# Minibinder variants against the ribonuclease P protein component

The target is the protein component of ribonuclease P from Eubacteriales, part of the enzyme that trims the 5′ ends of precursor tRNAs.

Target sequence: MKKIHRLKKNAEFQRIYRKGSYIATKTLVAYIKPNNLKETRIGITVSKKYGKSVKRNRIRRLISESFRLLKDKVKPGYDIVFVARKTDTYEDAGLSSVMAVMSYMLDKLNVLEKEPK

Starting binder, 66 residues: QLFIDLIVNLRDERKADAAAEDFRGFPDATDGFDDADFLASARRFADAMRREFGSAVEISVDEEYQ

Backbone model:
């Protein structure tokens, strides 16, 4: 099981929010910047508007697990911040739906490796 | 499954830094929208940002079935 490299400092998050490119969907936003490292690092933000702490912790775990399952296909060298969108009008997310959106977003950002087949 | 997305690529970091708050407003303003409202808002936002920032930003709005 590969470990996920995480952003650690608030200043790192703020730099990506201010200067990063992004993709926004109805359910997630991903901000991205190249980082000059040998790995891709992620941050996860869930606004207080998303829901109560149980719901926020659940979506944070789903985003983290979705990335872990995709990690072997993700190109190194990027800092990515995922932001969970408000759910007042959405049904509860599951792992398969979060992973599908994340995979779509990462592909559109061109940070997935293409595999021979 | 239908995906609707807005992509914002910041081509010139110095000019984009000055506009960062304008770019950051779209996700918050559209939080909770259904597909039709999100798509319409994304298109209006993209048109406005292209007009204001020109080549400093590259913006696309897409719909894709997966």
């Amino acid at each position: 099981m590969k470990k996920i490299h995480r952003l650690k400092k608030n200043a790192e998050f703020q730099r990506i929010y201010r200067k990063g490119s992004y993709i926004a969907t109805k359910t997630l936003v991903a901000y991205i910047k190249p980082n000059n490292l040998k790995e891709t690092r992620i941050g996860i933000t869930v606004s207080k508007k998303y829901g109560k702490s149980v719901k926020r912790n659940r979506i944070r775990r789903l985003i983290s697990e979705s990335f872990r399952l995709l990690k072997d296909k993700v190109k190194p060298g990027y800092d990515i911040v995922f932001v969970a969108r408000k759910t007042d009008t959405y049904e509860d997310a599951g792992l398969s739906s979060v992973m599908a959106v994340m995979s779509y977003m990462l592909d559109k950002l061109n940070v997935l490796e293409k595999e021979p087949k | 499954q239908l995906f609707i997305d807005l992509i914002v690529n910041l081509r010139d970091e110095r000019k984009a830094d000055a506009a960062a708050e304008d770019f950051r407003g779209f996700p918050d303003a559209t939080d909770g929208f259904d597909d039709a409202d999100f798509l319409a808002s994304a298109r209006r936002f993209a048109d406005a940002m292209r007009r204001e920032f020109g080549s400093a930003v590259e913006i696309s709005v897409d719909e894709e079935y997966q």

The site on the target centres on the strand S21–A24. Around it lie a helical face bearing A100, V101, Y104 and K108, and basic residues including R18, K19, K26, K49, R85 and K86.

All structures and binding outcomes here come from computation, not experiment. Each trial makes one or more replacements in the binder and is compared with the running best, initially the starting design.

1. A20→T replaces an alanine in the binder's first helix that rests against target R18. Predicted binding is greatly weakened. Threonine only grazes R18, and binder F23 and P27 lose contacts with target Y22. Its branched side chain may shift how the helix sits.

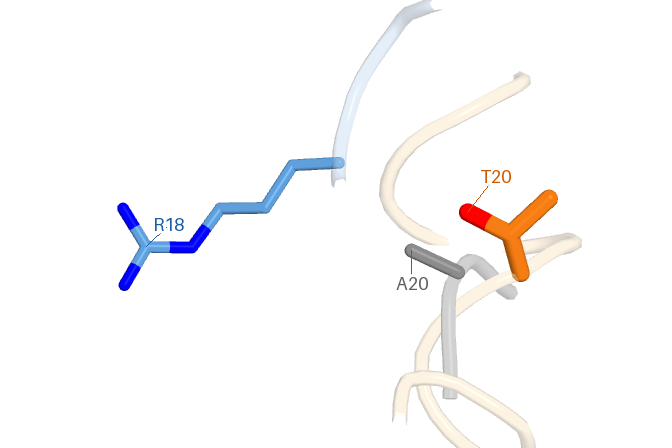
A20→T beside target R18, with the old side chain gray, the new one orange and the target blue. Each close-up shows one of several predicted models, with close polar atoms joined by dashes; the text counts only contacts that most of the models share.

2. I7→Q, F33→V and E64→D come together. I7 lies against target I23 and K108, F33 brushes K26, and E64 contacts Y104 and pairs with K108. Afterwards, predicted affinity is about the same, and none is kept. Q7 retains I23 and hydrogen-bonds to the K108 backbone, V33 remains marginal, and D64 loses the salt bridge.

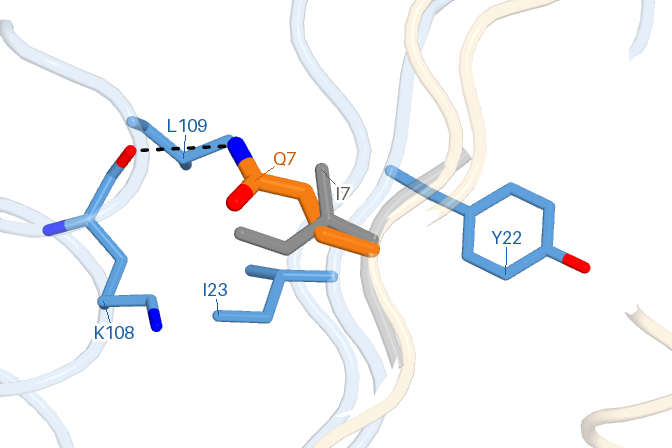
I7→Q with target Y22, I23, K108 and L109.

3. L10→P changes a first-strand leucine that contacts target K19 and hydrogen-bonds through its backbone to S21. This binder is expected to bind more tightly and becomes the running best. Proline sits against S21, and binder D17 gains a backbone hydrogen bond to target R18. The ring may steady the chain leading into the helix.

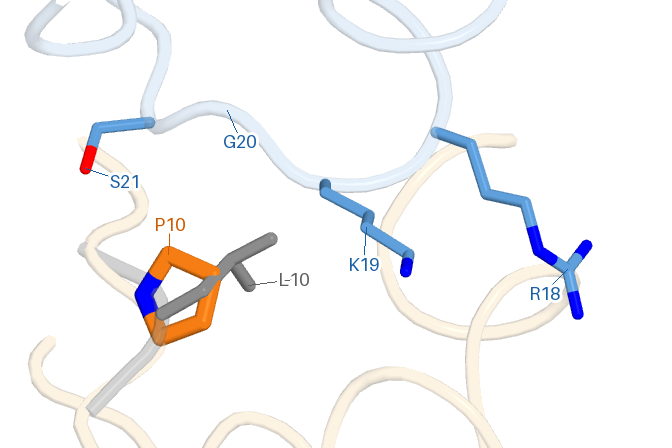
L10→P with target R18, K19, G20 and S21.

4. P10→S removes that proline from beside target S21. Against the running best, modelled binding is much weaker, so proline stays. Serine makes no lasting contact, and binder D17 loses its hold on target R18. A small, flexible, polar residue probably supports this junction poorly.

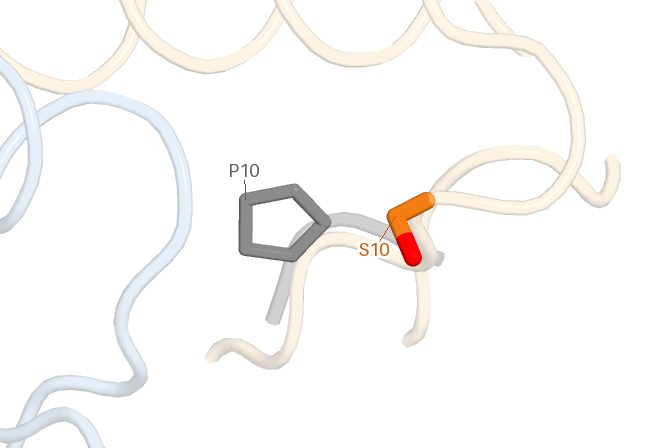
P10→S, with the old binder overlaid on the new pose and no target residue near enough to draw.

5. Q66→K alters the binder's last residue, which skims target Y104. The replacement is roughly neutral for predicted affinity and is dropped. Lysine lies more fully against Y104, but contact at this chain end seems to add little.

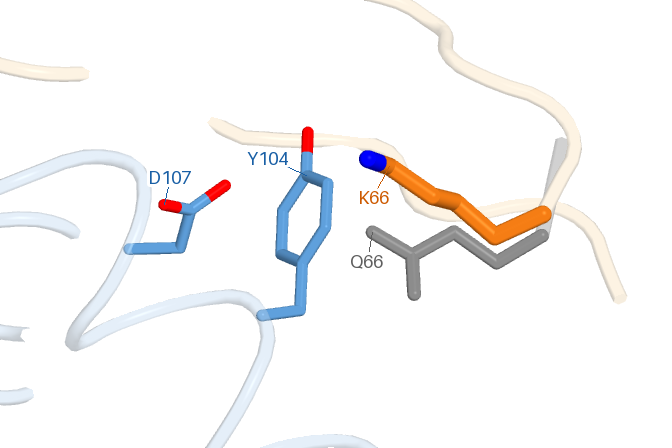
Q66→K with target Y104 and D107.

6. D34→Y changes a loop aspartate in light contact with target K26. Computed binding is greatly weakened, and the variant cannot be placed reliably on the target. The bulky ring may disturb the loop, though there are no contacts to confirm this.

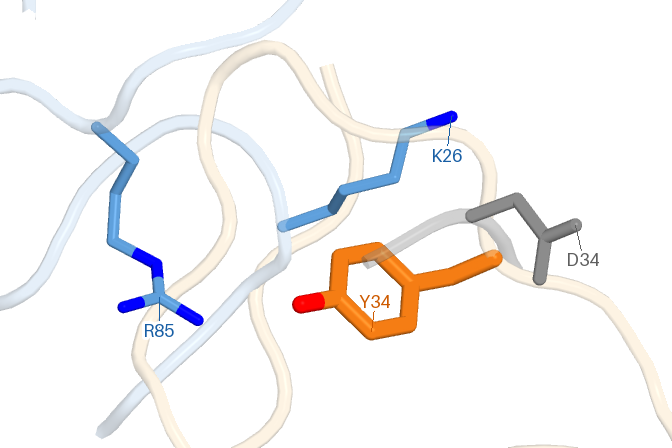
D34→Y overlaid on the earlier design's pose, with target K26 and R85.

7. F3→H replaces a first-strand phenylalanine nestled against target A100, V101 and Y104. After the change, predicted affinity is far lower. No dependable binding arrangement emerges, and histidine is plausibly too polar for this hydrophobic patch.

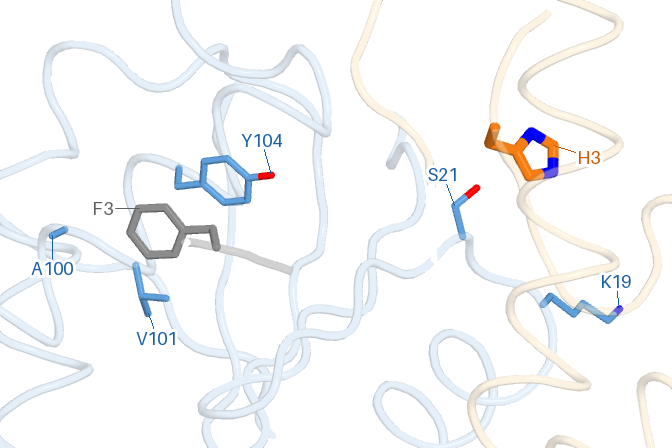
F3→H overlaid on the earlier design's pose, near target A100, V101 and Y104.

8. D31→E lengthens a loop residue that lies against target R85 and hydrogen-bonds to the K86 backbone. The variant is predicted to bind more tightly and is carried forward. Glutamate keeps those contacts, hydrogen-bonds to target S47, and lies along K49 and K86. The extra methylene apparently carries the negative charge further into this basic patch.

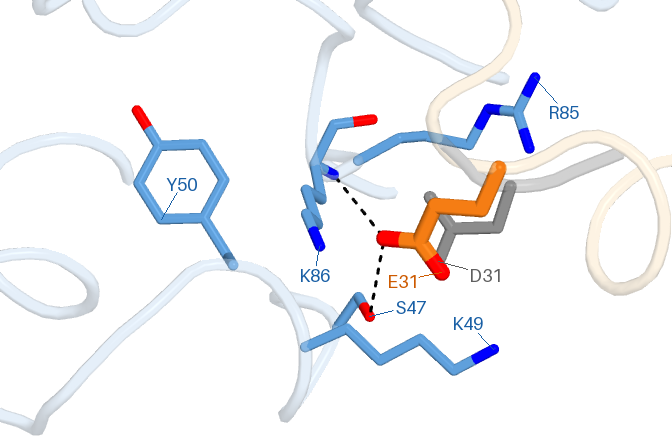
D31→E with target S47, K49, Y50, R85 and K86.

9. D5→G removes a first-strand side chain that touches target I23, hydrogen-bonds to Y104 and forms a salt bridge with K108. Modelled binding is about equivalent, and the running best stands. Glycine's backbone bonds to Y104, while binder D62 gains contacts with Y104 and K108, perhaps compensating.

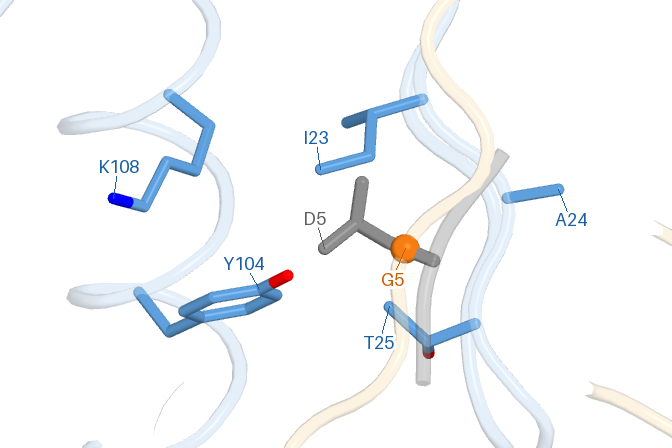
D5→G with target I23, Y104 and K108.

10. A16→M enlarges a first-helix alanine that scarcely reaches target R18. The replacement sharply reduces predicted affinity. The binder's placement becomes uncertain, leaving no contacts to explain the loss.

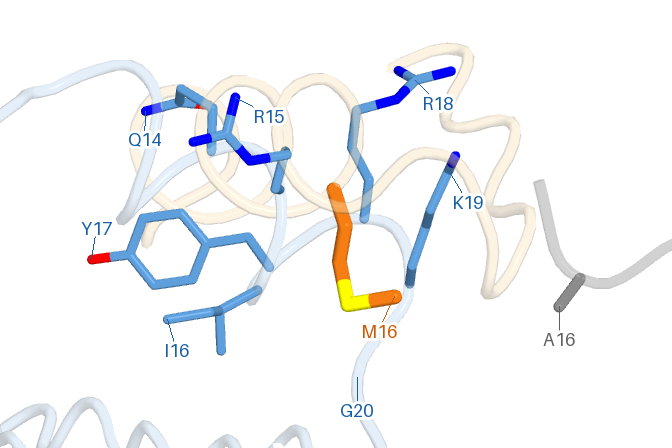
A16→M overlaid on the earlier design's pose, beside target Q14 through G20.

11. F38→V shrinks a second-helix residue that covers target A24, T25 and K26. Predicted binding is severely weakened relative to the running best. No reliable complex is modelled, and valine is probably too short to fill the ring's space.

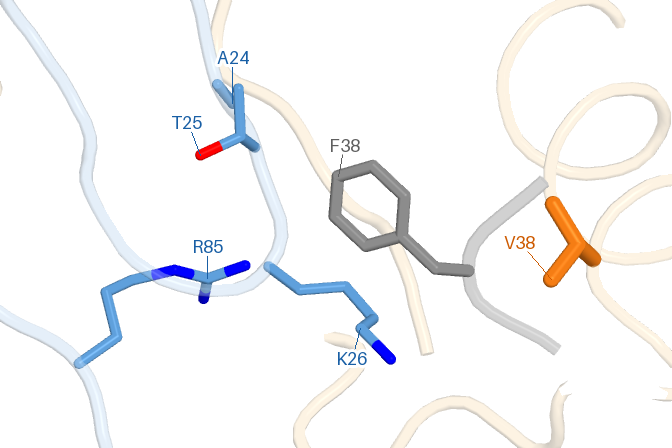
F38→V overlaid on the earlier design's pose, with target A24, T25, K26 and R85.

12. D17→I replaces the first-helix aspartate that forms a salt bridge with target R18. Afterwards, computed affinity is much lower. The variant has no well-defined position on the target, possibly because isoleucine cannot complement the positive charge there.

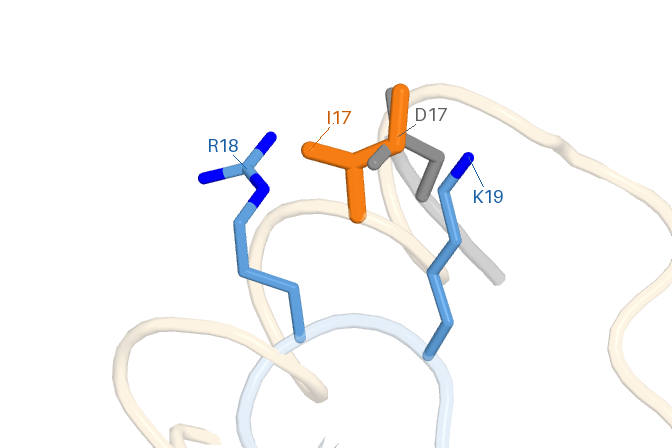
D17→I overlaid on the earlier design's pose, with target R18 and K19.

13. F3→L, A20→K and D34→L are combined. F3 meets target A100, V101 and Y104, A20 meets R18, and D34 now rests against D88. This binder is expected to bind far less tightly, and its placement is unresolved. A lost aromatic ring, repulsion from R18 or a nonpolar loop residue could each contribute, but their effects cannot be separated.

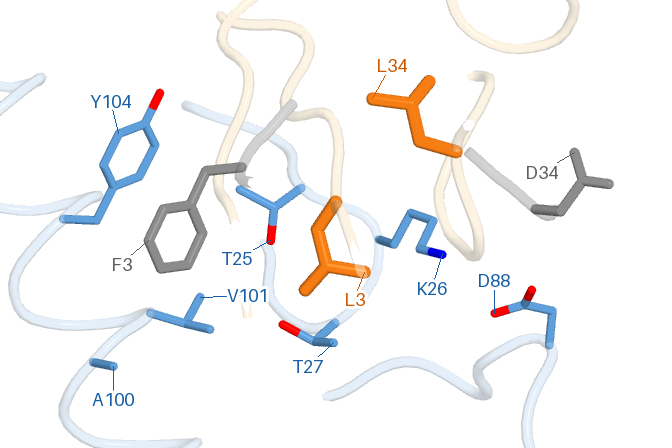
F3→L and D34→L overlaid on the earlier design's pose, near target K26, D88, A100, V101 and Y104.

14. P27→V replaces a first-helix proline that contacts target Y22 and V29 and makes a backbone hydrogen bond to R85. Against the running best, predicted binding is stronger, and valine is kept. It retains V29 and the hydrogen bond and also leans on R85, while binder P10, A20 and F23 rearrange their contacts around target Y22. Removing proline's constraint may let the helix settle better.

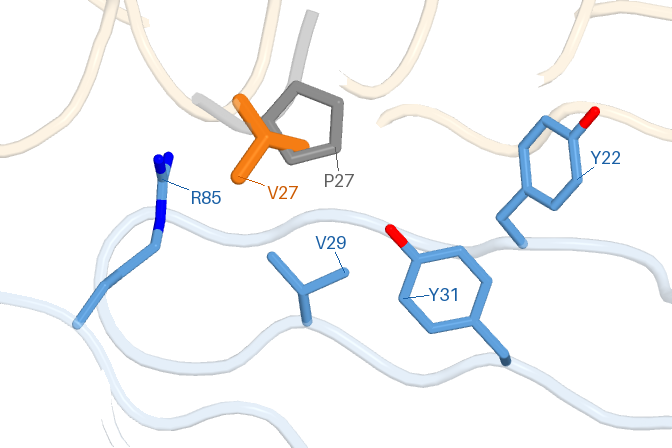
P27→V with target Y22, V29, Y31 and R85.

15. I7→G, D35→S and E64→D all shorten side chains. I7 contacts target I23 and K108, D35 pairs with K26, and E64 touches Y104. Together they are about neutral for predicted affinity and are not kept. G7 only brushes the target strand, S35 hydrogen-bonds to K26, and D64 still meets Y104, suggesting some tolerance at these positions.

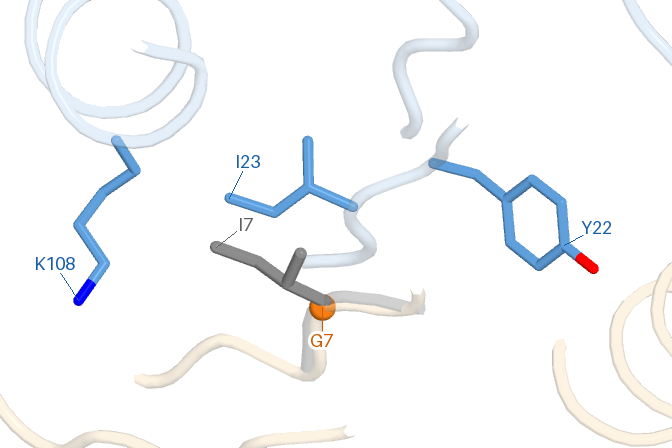
I7→G with target Y22, I23 and K108.

16. D5→G, N9→F and D34→N are made together. D5 engages target I23, Y104 and K108, N9 hydrogen-bonds to S21, and D34 touches D88. Predicted binding improves, and all three are carried forward. G5 bonds to Y104 through its backbone, F9 lies against target S21 and L109, and N34 retains D88. Since D5→G alone is neutral in trial 9, the new hydrophobic contact is a plausible source, though no variant isolates it.

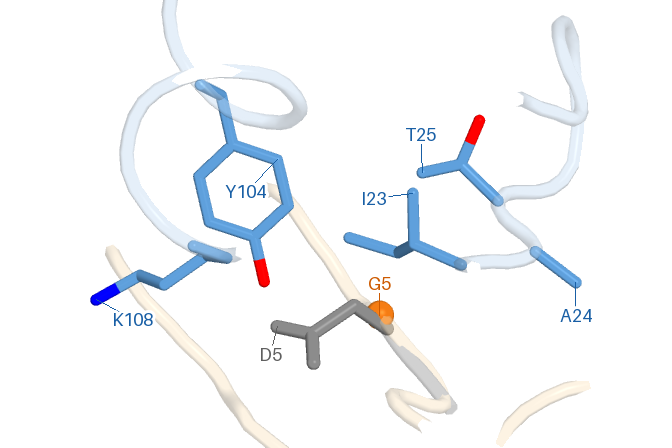
D5→G with target I23, A24, T25, Y104 and K108.

17. A16→V changes the alanine at the fringe of target R18 and K19. Afterwards, modelled affinity is about the same, so alanine stays. Valine makes fuller contact with K19, apparently to little benefit.

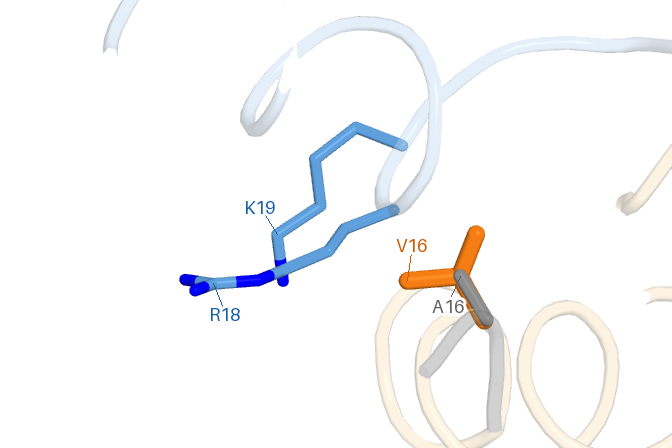
A16→V with target R18 and K19.

18. A16→Q replaces the same alanine, lightly touching target R18 and K19. The variant is expected to bind about as tightly as the running best and is not kept. Glutamine lies along K19 and hydrogen-bonds to its backbone. Size alone therefore seems not to explain methionine's result, which also comes from an earlier version of the binder.

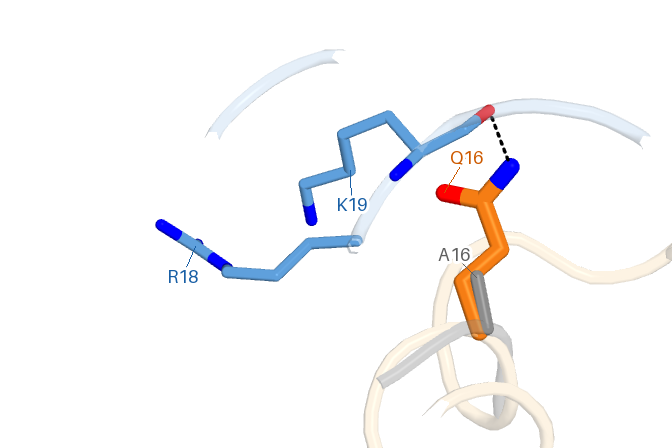
A16→Q with target R18 and K19.

The overall best is the design from trial 16, predicted to bind far better than the start. It carries D5→G, N9→F, L10→P, P27→V, D31→E and D34→N.

Final sequence: QLFIGLIVFPRDERKADAAAEDFRGFVDATEGFNDADFLASARRFADAMRREFGSAVEISVDEEYQ

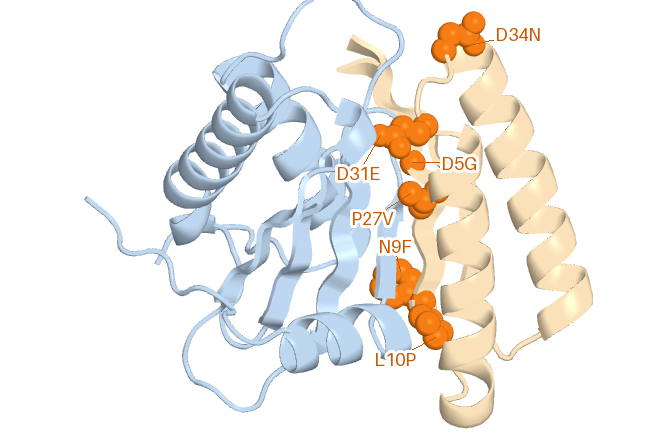
The final complex, with the target pale blue, the binder pale orange and side chains that differ from the start as orange spheres.

The predictions favor a binder whose first strand pairs with the target's, the backbones of binder L6 and V8 bonding to target A24 and Y22. Aromatic side chains flank this pairing: binder F3 on target A100, V101 and Y104, binder F38 over target A24–K26, and possibly binder F9 near target L109. The target's basic patches suit acidic partners, with binder D17 facing R18 and K19, and a glutamate at 31 reaching K49, R85 and K86. Proline is preferred at binder position 10, valine at 27 and a small alanine at 20.

Binder positions 5 and 66 appear tolerant, as do 7, 35 and 64 within the combinations tried. The predictions argue against histidine at 3, serine at 10, methionine at 16, isoleucine at 17, threonine at 20, a bulky tyrosine at 34 and a short valine in place of the ring at 38.